A phenylalanine near the end of the target, an IclR-ED domain-containing protein from Alphaproteobacteria, offers its ring to the sheet of a 78-residue minibinder.

Target sequence: MSVLDGPDVLFIAARNSPQPLGVSFKPGTRMPACCMASGRALLASLSNEEVCRLYPSEELPQLTKDHPKHRSELLKILNEARRDGYSKEIKGTRPHMCSYGALVATPSGRAIAGVAITMYEGDLTPPVERAAIASIKELARSLSQFGDLLS

Starting binder sequence: MKEKLRVYSDVTVDDDDDDDIDIEFRVTAIDPDGKTLTITIRLRIDKDGKITITLRASFADDDDDPINFIVSIALATN

Backbone model:
Amino acid sequence: MSVLDGPDVLFIAARNSPQPLGVSFKPGTRMPACCMASGRALLASLSNEEVCRLYPSEELPQLTKDHPKHRSELLKILNEARRDGYSKEIKGTRPHMCSYGALVATPSGRAIAGVAITMYEGDLTPPVERAAIASIKELARSLSQFGDLLS
Amino acid sequence: MKEKLRVYSDVTVDDDDDDDIDIEFRVTAIDPDGKTLTITIRLRIDKDGKITITLRASFADDDDDPINFIVSIALATN
Repeated sequence: MSVLDGPDVLFIAARNSPQPLGVSFKPGTRMPACCMASGRALLASLSNEEVCRLYPSEELPQLTKDHPKHRSELLKILNEARRDGYSKEIKGTRPHMCSYGALVATPSGRAIAGVAITMYEGDLTPPVERAAIASIKELARSLSQFGDLLS
Repeated sequence: MKEKLRVYSDVTVDDDDDDDIDIEFRVTAIDPDGKTLTITIRLRIDKDGKITITLRASFADDDDDPINFIVSIALATN
């Protein structure tokens, strides 16, 4: 049965650097949440029990090449995101792109959105990676202060 | 310790127009090597409650070897 393939995320805004990547996210594009850093940040806001209700079997549906094949793998990824305060996703196809995501939630803790920064893995020196992670976490924190307006 | 990343944000609210509220979020990260990453989100909320989002993002001091990246926002569906 494939009636319920898991939750999606809907991109509502995206902006390239002045020199754009060869890939873009169009507003209105839907993607599986488990495959996107923004979606993983949203899933990580749920308990493992809630995630298991969204994905009721150990075998995950074949959604894209970039998702984990098993729920246990997804839960491990989400636990790491909860521990670190940000999610990470690396595309398996070339060119390898890496994304870092963070959760936007209301002050009461209700998840609203994920924000993410994506760049080529080859550009991720340690200082660049640290700046990207810190920036996306701070952006999420700042947006969350206005989370009730965004919901 | 002279090689510390510094990250901060500035939030500006402009509500002097009774019809619209403008909120600007500016996040700045400065690494020890001097590169600055700046992300700006502007929210405009009109009198009907419609929200318009504008993103800008750049490494502010880099003409020599620009880093290409995307900043994105996504909502949960359902």

That residue is Phe146, and the binder's first three strands lie across its helix. The binder's fifth strand pairs with target strands through backbone hydrogen bonds. All structures and binding outcomes here are computed rather than measured, so they may be mistaken. Each design makes replacements in the incumbent, the best binder so far.

Does I41W/I45P/N68L/F69S compromise recognition of the target?

Result: Yes, predicted recognition is severely compromised, and the starting binder stays. In the incumbent, Ile41 and Ile45 meet target leucines, Asn68 lies along target residues 19 to 21, and Phe69 contacts target Ser17, Ile117 and Met119. The variant cannot be placed reliably. Proline may disrupt the third strand and serine gives up a large nonpolar surface, but neither effect is isolated.

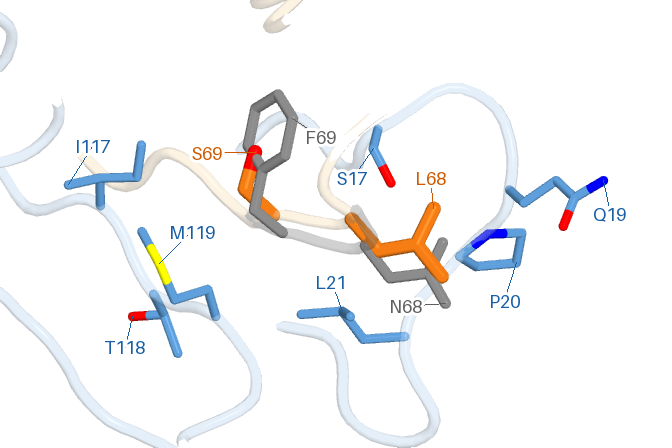
F69S and N68L near target Ser17, Leu21, Ile117 and Met119, with old side chains gray, new ones orange and target residues blue. Dashes in these pictures mark polar contacts in a single prediction; some don't hold up in repeat predictions, and the text doesn't count them.

Does I67A/F69Y/A74E/A76V leave the target bound more firmly than the incumbent does?

Result: No, far less firmly, by prediction. Binder Ala74 normally sits against target Val9 and Phe11, where a charged glutamate would plausibly be unwelcome. Shortening binder Ile67 could also cost its contact with target Asp123 and Val128. With no dependable model of this complex, both remain inferences.

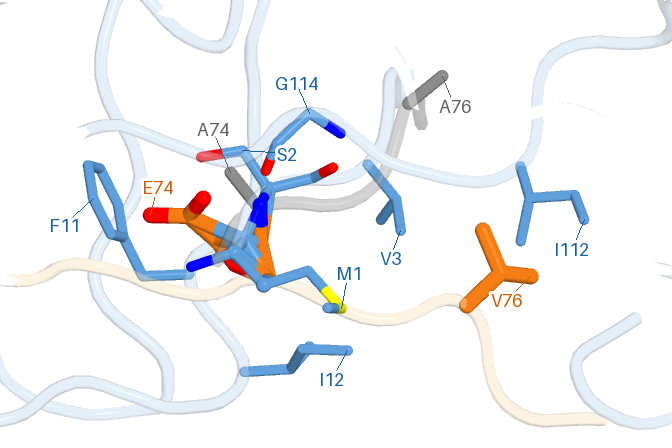
A74E and A76V beside target Val3, Phe11, Ile112 and Gly114.

Compare the I53Y variant with the incumbent: which binds the target more tightly?

Result: The variant is predicted to, and it becomes the incumbent. On the binder's fourth strand, Ile53 touches target Ala13, whereas tyrosine rests against target Ile12. The broad ring may cover this nonpolar patch better. Elsewhere, binder Leu37 reaches target Ile117, and binder Asn68 gains a hydrogen bond to target Ser17.

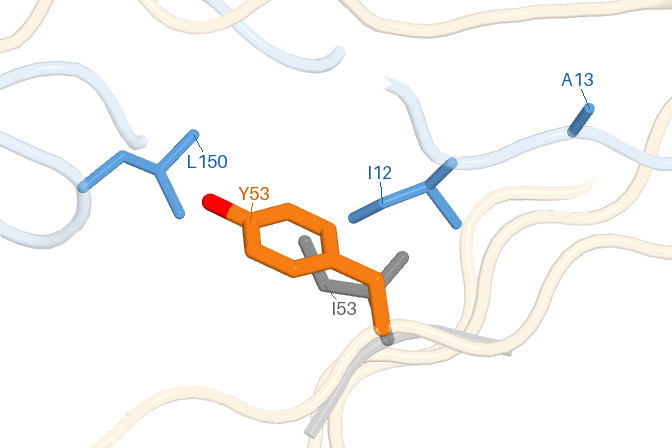
I53Y with target Ile12, Ala13 and Leu150.

Judge the S58N variant: does binding to the target drop?

Result: No, computed binding holds about steady, and Ser58 stays. Neither serine nor asparagine at this fourth-strand position keeps in contact with the target, which probably explains the indifference.

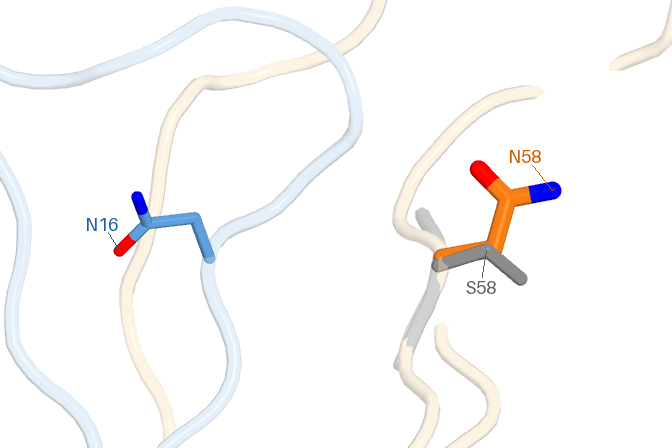
S58N with target Asn16.

Is I39D favourable or unfavourable for binding?

Result: Strongly unfavourable in the prediction. Ile39, on the binder's third strand, only grazes target Ser135 and Leu139, yet the aspartate variant has no trustworthy bound arrangement. A likely reason is the cost of burying a charge between sheet and helix, and aspartate also suits strands poorly. Light contact does not mean a position is free to change.

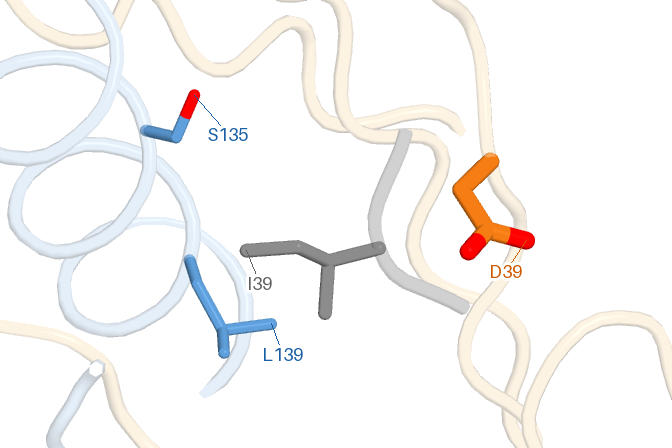
I39D, laid onto the earlier design's pose, near target Ser135 and Leu139.

Is A29M/I70L/A74G/L75F likely to hurt the interaction with the target?

Result: Yes, it is expected to hurt it badly. On the binder's fifth strand, Gly74 keeps the backbone bond to target Gly114 but loses alanine's contact with target Val9 and Phe11. Binder Leu70 and Phe75 touch more of the target than their predecessors, and Met29 still meets target Ala131, but binder Leu37 loses target Ile117, Ala131 and Ser135. A looser strand or crowding by methionine could outweigh the gains.

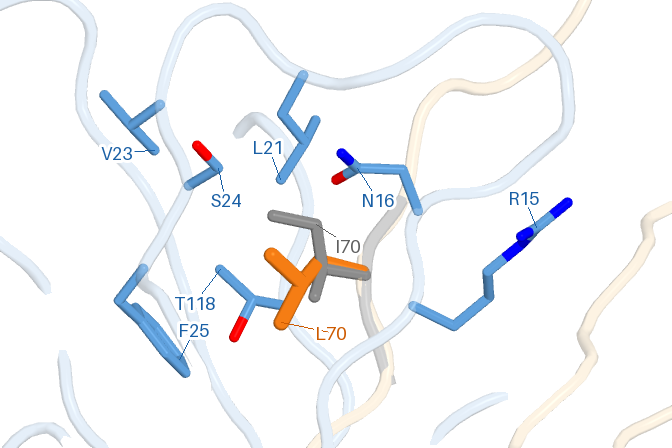
I70L among target Leu21, Val23, Phe25 and Thr118.

Does I23V compromise recognition of the target?

Result: Yes, modelled recognition is compromised, so Ile23 stays. Both side chains reach target Phe146 from the binder's second strand, so the contacts alone do not explain the loss. Valine, one carbon smaller, may cover the ring less fully.

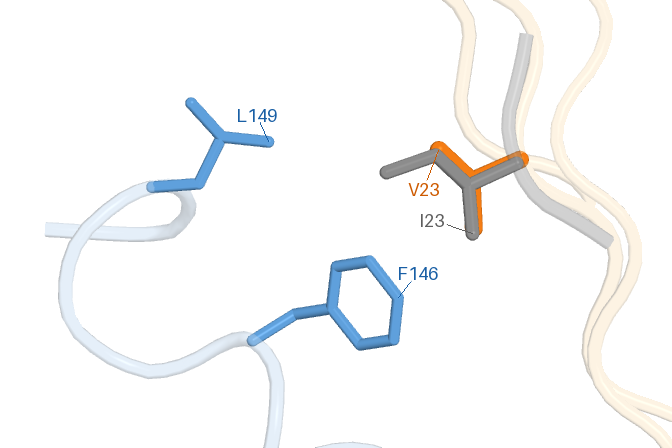
I23V beside target Phe146 and Leu149.

Would F69M/I70L/A76I/T77P leave the target bound more firmly than the incumbent does?

Result: Yes, more firmly in the prediction, and all four replacements carry forward. In the binder's tail, Ala76 touches only target Leu42, while isoleucine adds target Ser2, Val3, Leu4 and Ile112. Binder Pro77 trades hydrogen bonds to target Asp8 for a seat against target Asp8, Val9, Leu10 and Arg30.

Binder Met69 keeps the phenylalanine's contact with target Ile117 and Met119 and adds backbone bonding to target Asn16. Binder Leu70 turns from target Leu21 toward Ala13 and Ala14, still paired with Thr118. Fuller nonpolar coverage by the tail is a plausible explanation, though the credit belongs to the set.

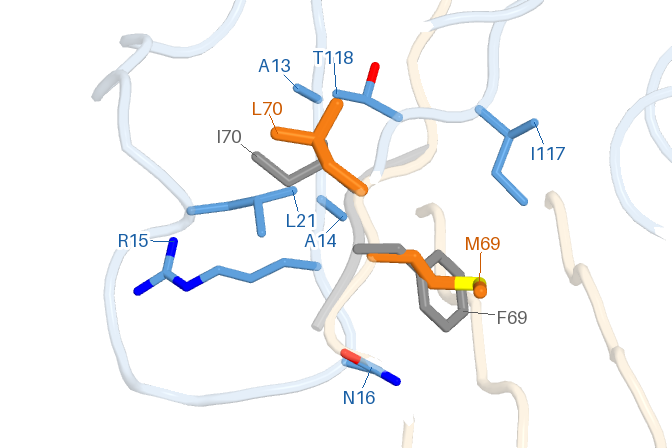
I70L and F69M with target Ala13, Ala14, Asn16, Ile117 and Thr118.

Compare the V27W/D31I/I39Y/N68T variant with the incumbent: which binds more tightly?

Result: The incumbent does, by a wide computed margin. Binder Val27 and Ile39 face the target helix around Ser135. Tryptophan at 27 exchanges target Ser135 for Ser142, while tyrosine at 39 bonds to the backbone of target Ser135 but leaves Ile117. Binder Ile31 and Thr68 add contacts, yet binder Leu37 loses target Ala131. The large rings may be too bulky for the space between sheet and helix.

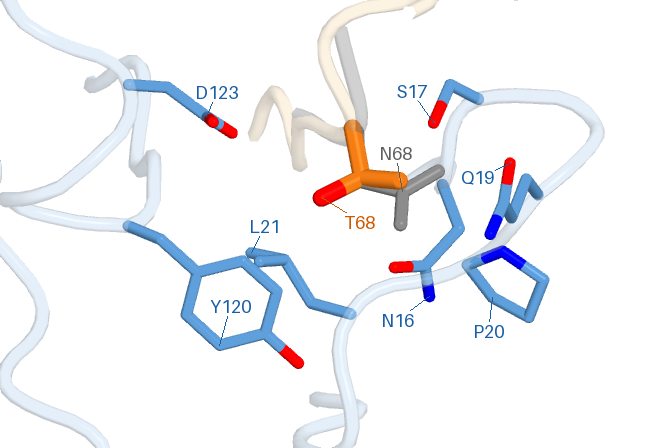
N68T near target Pro20, Leu21 and Tyr120.

Judge the S9E variant: does binding drop?

Result: Yes, predicted binding drops sharply. Ser9, on the binder's first strand, hydrogen-bonds to target Glu138. Glutamate puts a negative charge beside that same acid. It gains a salt bridge to target Arg141 and a hydrogen bond to target Ser142, but these apparently cannot repay the repulsion and the lost bond.

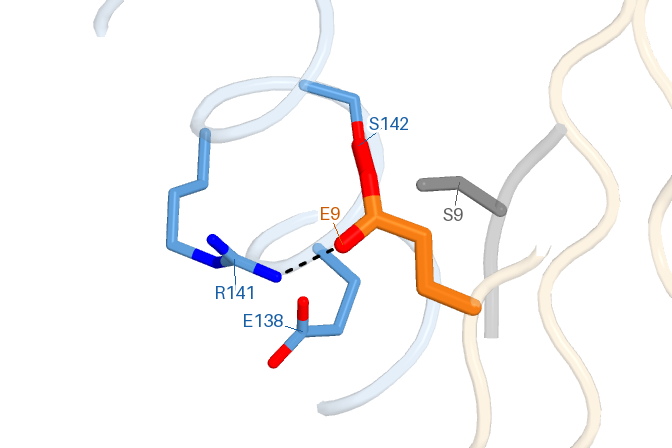
S9E with target Glu138, Arg141 and Ser142.

Would you call L55A favourable or unfavourable for binding?

Result: Favourable, as modelled, and Ala55 joins the incumbent. The leucine on the binder's fourth strand merely brushes target Ile12 and Ala14. With alanine, a backbone hydrogen bond forms to target Ser17, and farther away binder Leu5 meets target Ala134 and binder Ile21 meets target Leu149. Some other contacts lapse, but shedding little-used bulk may let the sheet settle better.

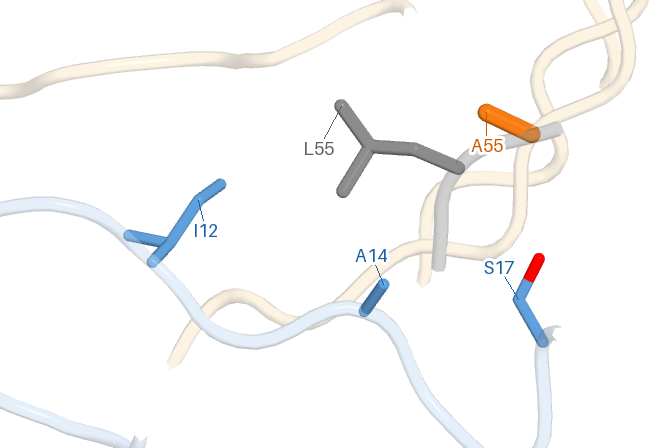
L55A beside target Ile12, Ala14 and Ser17.

Could you say whether T12S is likely to hurt the interaction?

Result: No, the predicted interaction stays about the same, and Thr12 remains. Neither residue at this first-strand position engages the target steadily, so the missing methyl group seems to matter little.

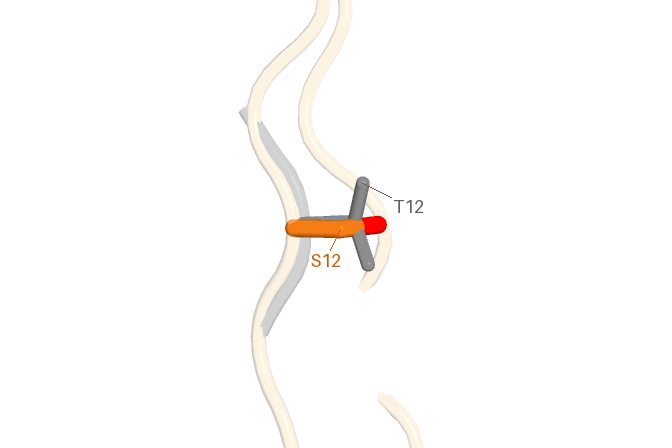
T12S, with no target residue close enough to be drawn.

Does L5Y/A57V/L70I/I76R compromise recognition of the target?

Result: Yes, recognition is predicted to suffer. Binder Arg76 keeps target Leu42 but loses Val3, Leu4 and Ile112, the rest of the nonpolar patch that isoleucine covers. Binder Tyr5 gains a hydrogen bond to the backbone of target Pro127, binder Ile70 adds target Phe25, and binder position 57 remains marginal. The arginine is a reasonable suspect, although it is not tested alone.

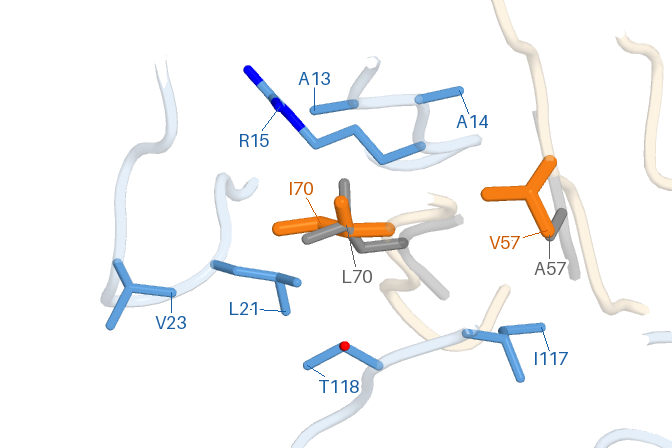
L70I and A57V near target Leu21, Ile117 and Thr118.

Do you expect I23E/L43E/L70A/L75V to hold the target more firmly than the incumbent does?

Result: No, the computed hold is far weaker. Binder Ile23 and Leu43 lie against target Phe146 and Leu150 respectively, whereas the glutamates hardly reach that end of the helix. Binder Val13 and Ile21 lose their contacts there too. Binder Ala70 and Val75 preserve their backbone pairing, which suggests the greater trouble is charge facing a nonpolar surface.

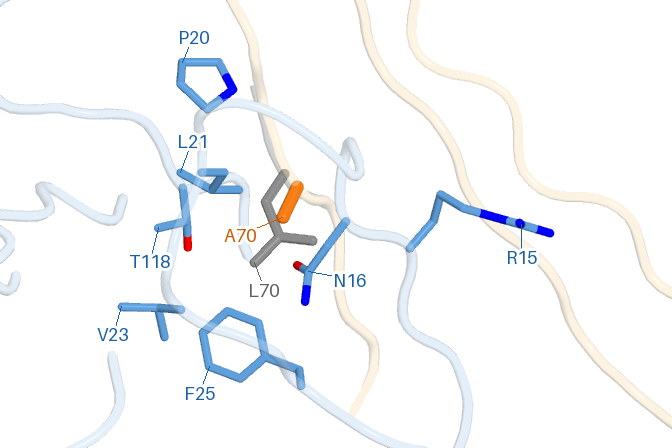
L70A with target Leu21, Phe25 and Thr118.

Set the R44D/A57I/F59M/A74F variant beside the incumbent: which binds more tightly?

Result: The incumbent is predicted to. Binder Phe74 leaves target Phe11 and reaches toward Met36, Ser38 and Leu42, and the binder shifts on the target. Binder Met59 keeps target Val128 but loses the phenylalanine's contact with target Pro127 and Ala131. Binder Asp44 removes a positive charge near target Arg15, and binder Ile57 engages target Ile117, but these apparent gains may not offset the altered fit.

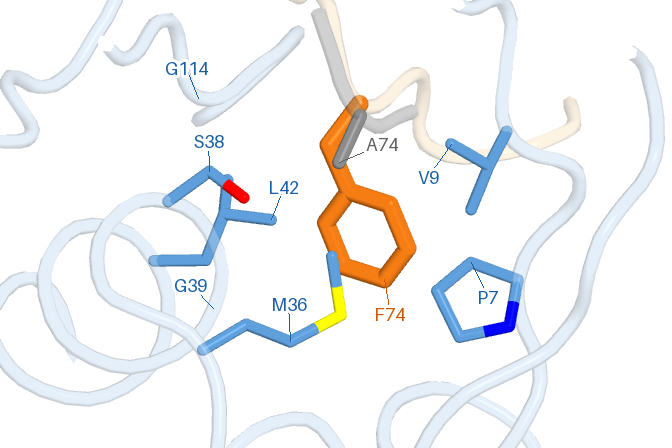
A74F among target Pro7, Val9, Met36, Ser38 and Leu42.

Judge the V13A variant: does binding to the target drop?

Result: No, it holds roughly steady in the model, and Val13 stays. Alanine on the binder's first strand loses the valine's contact with target Phe146. Binder Val11, Ile23 and Phe25 still surround that ring, which may be enough.

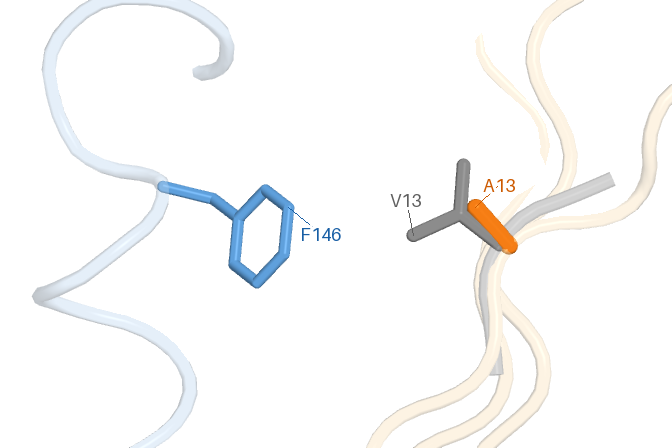
V13A beside target Phe146.

Is N78E favourable or unfavourable for binding?

Result: Neither; the prediction looks neutral, and Asn78 stays. This terminal binder residue only skims target Ser2 and Arg30, and glutamate forms no lasting contact. A nearby opposite charge does not guarantee a salt bridge.

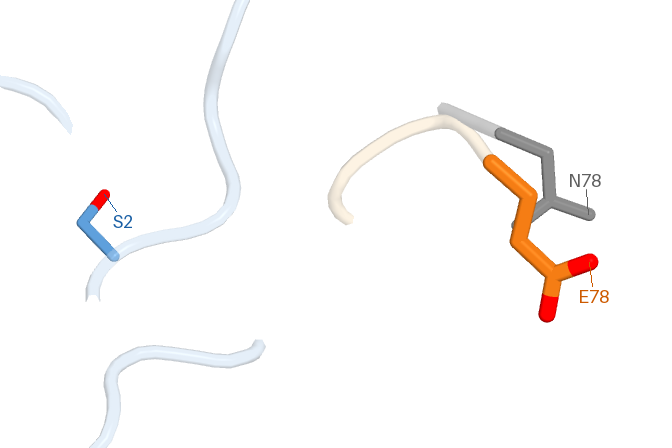
N78E with target Ser2.

The best design overall carries I53Y/L55A/F69M/I70L/A76I/T77P. It is predicted to bind far better than the starting binder, and its interface is modelled with confidence.

Final binder sequence: MKEKLRVYSDVTVDDDDDDDIDIEFRVTAIDPDGKTLTITIRLRIDKDGKITYTARASFADDDDDPINMLVSIALIPN

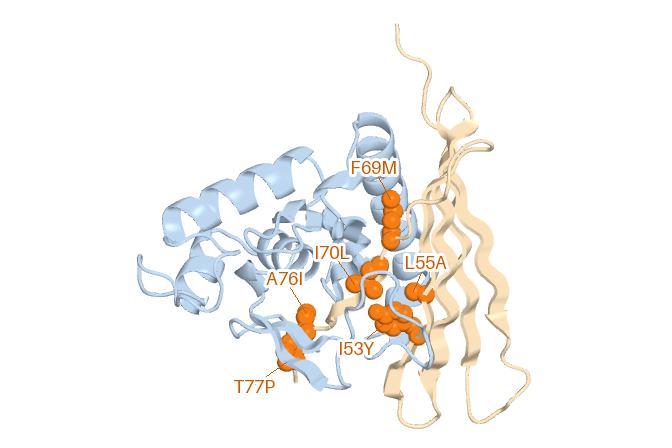
The whole final complex, with the target pale blue, the binder pale orange and side chains that differ from the start as orange spheres.

For this target, the predictions favour a binder that combines strand pairing with a nonpolar sheet face. Binder residues 70 to 75 supply backbone bonds to target Leu10, Ile12, Gly114, Ala116 and Thr118. Alanine is the safest choice at binder position 74, though its alternatives appear only in combinations. On either side, the favoured set puts binder Met69 against target Ile117 and Met119, Ile76 in the patch around target Leu42, and Pro77 beside target Val9. On the binder's fourth strand, single replacements support an aromatic tyrosine at 53 and a small alanine at 55.

Along the target helix, the predictions favour medium nonpolar side chains at binder positions 27, 37, 39, 41 and 43, with binder Ile23 and Phe25 against target Phe146 and a small hydrogen-bond donor, binder Ser9, facing target Glu138. Binder positions 12, 13, 58 and 78 tolerate the replacements tried. The predictions argue against acids at binder positions 9 and 39 and against shortening Ile23. Less certainly, because the evidence comes from combined replacements, they also discourage proline within a strand, large rings at 27, 39 or 74, and charges at 23, 43, 74 or 76.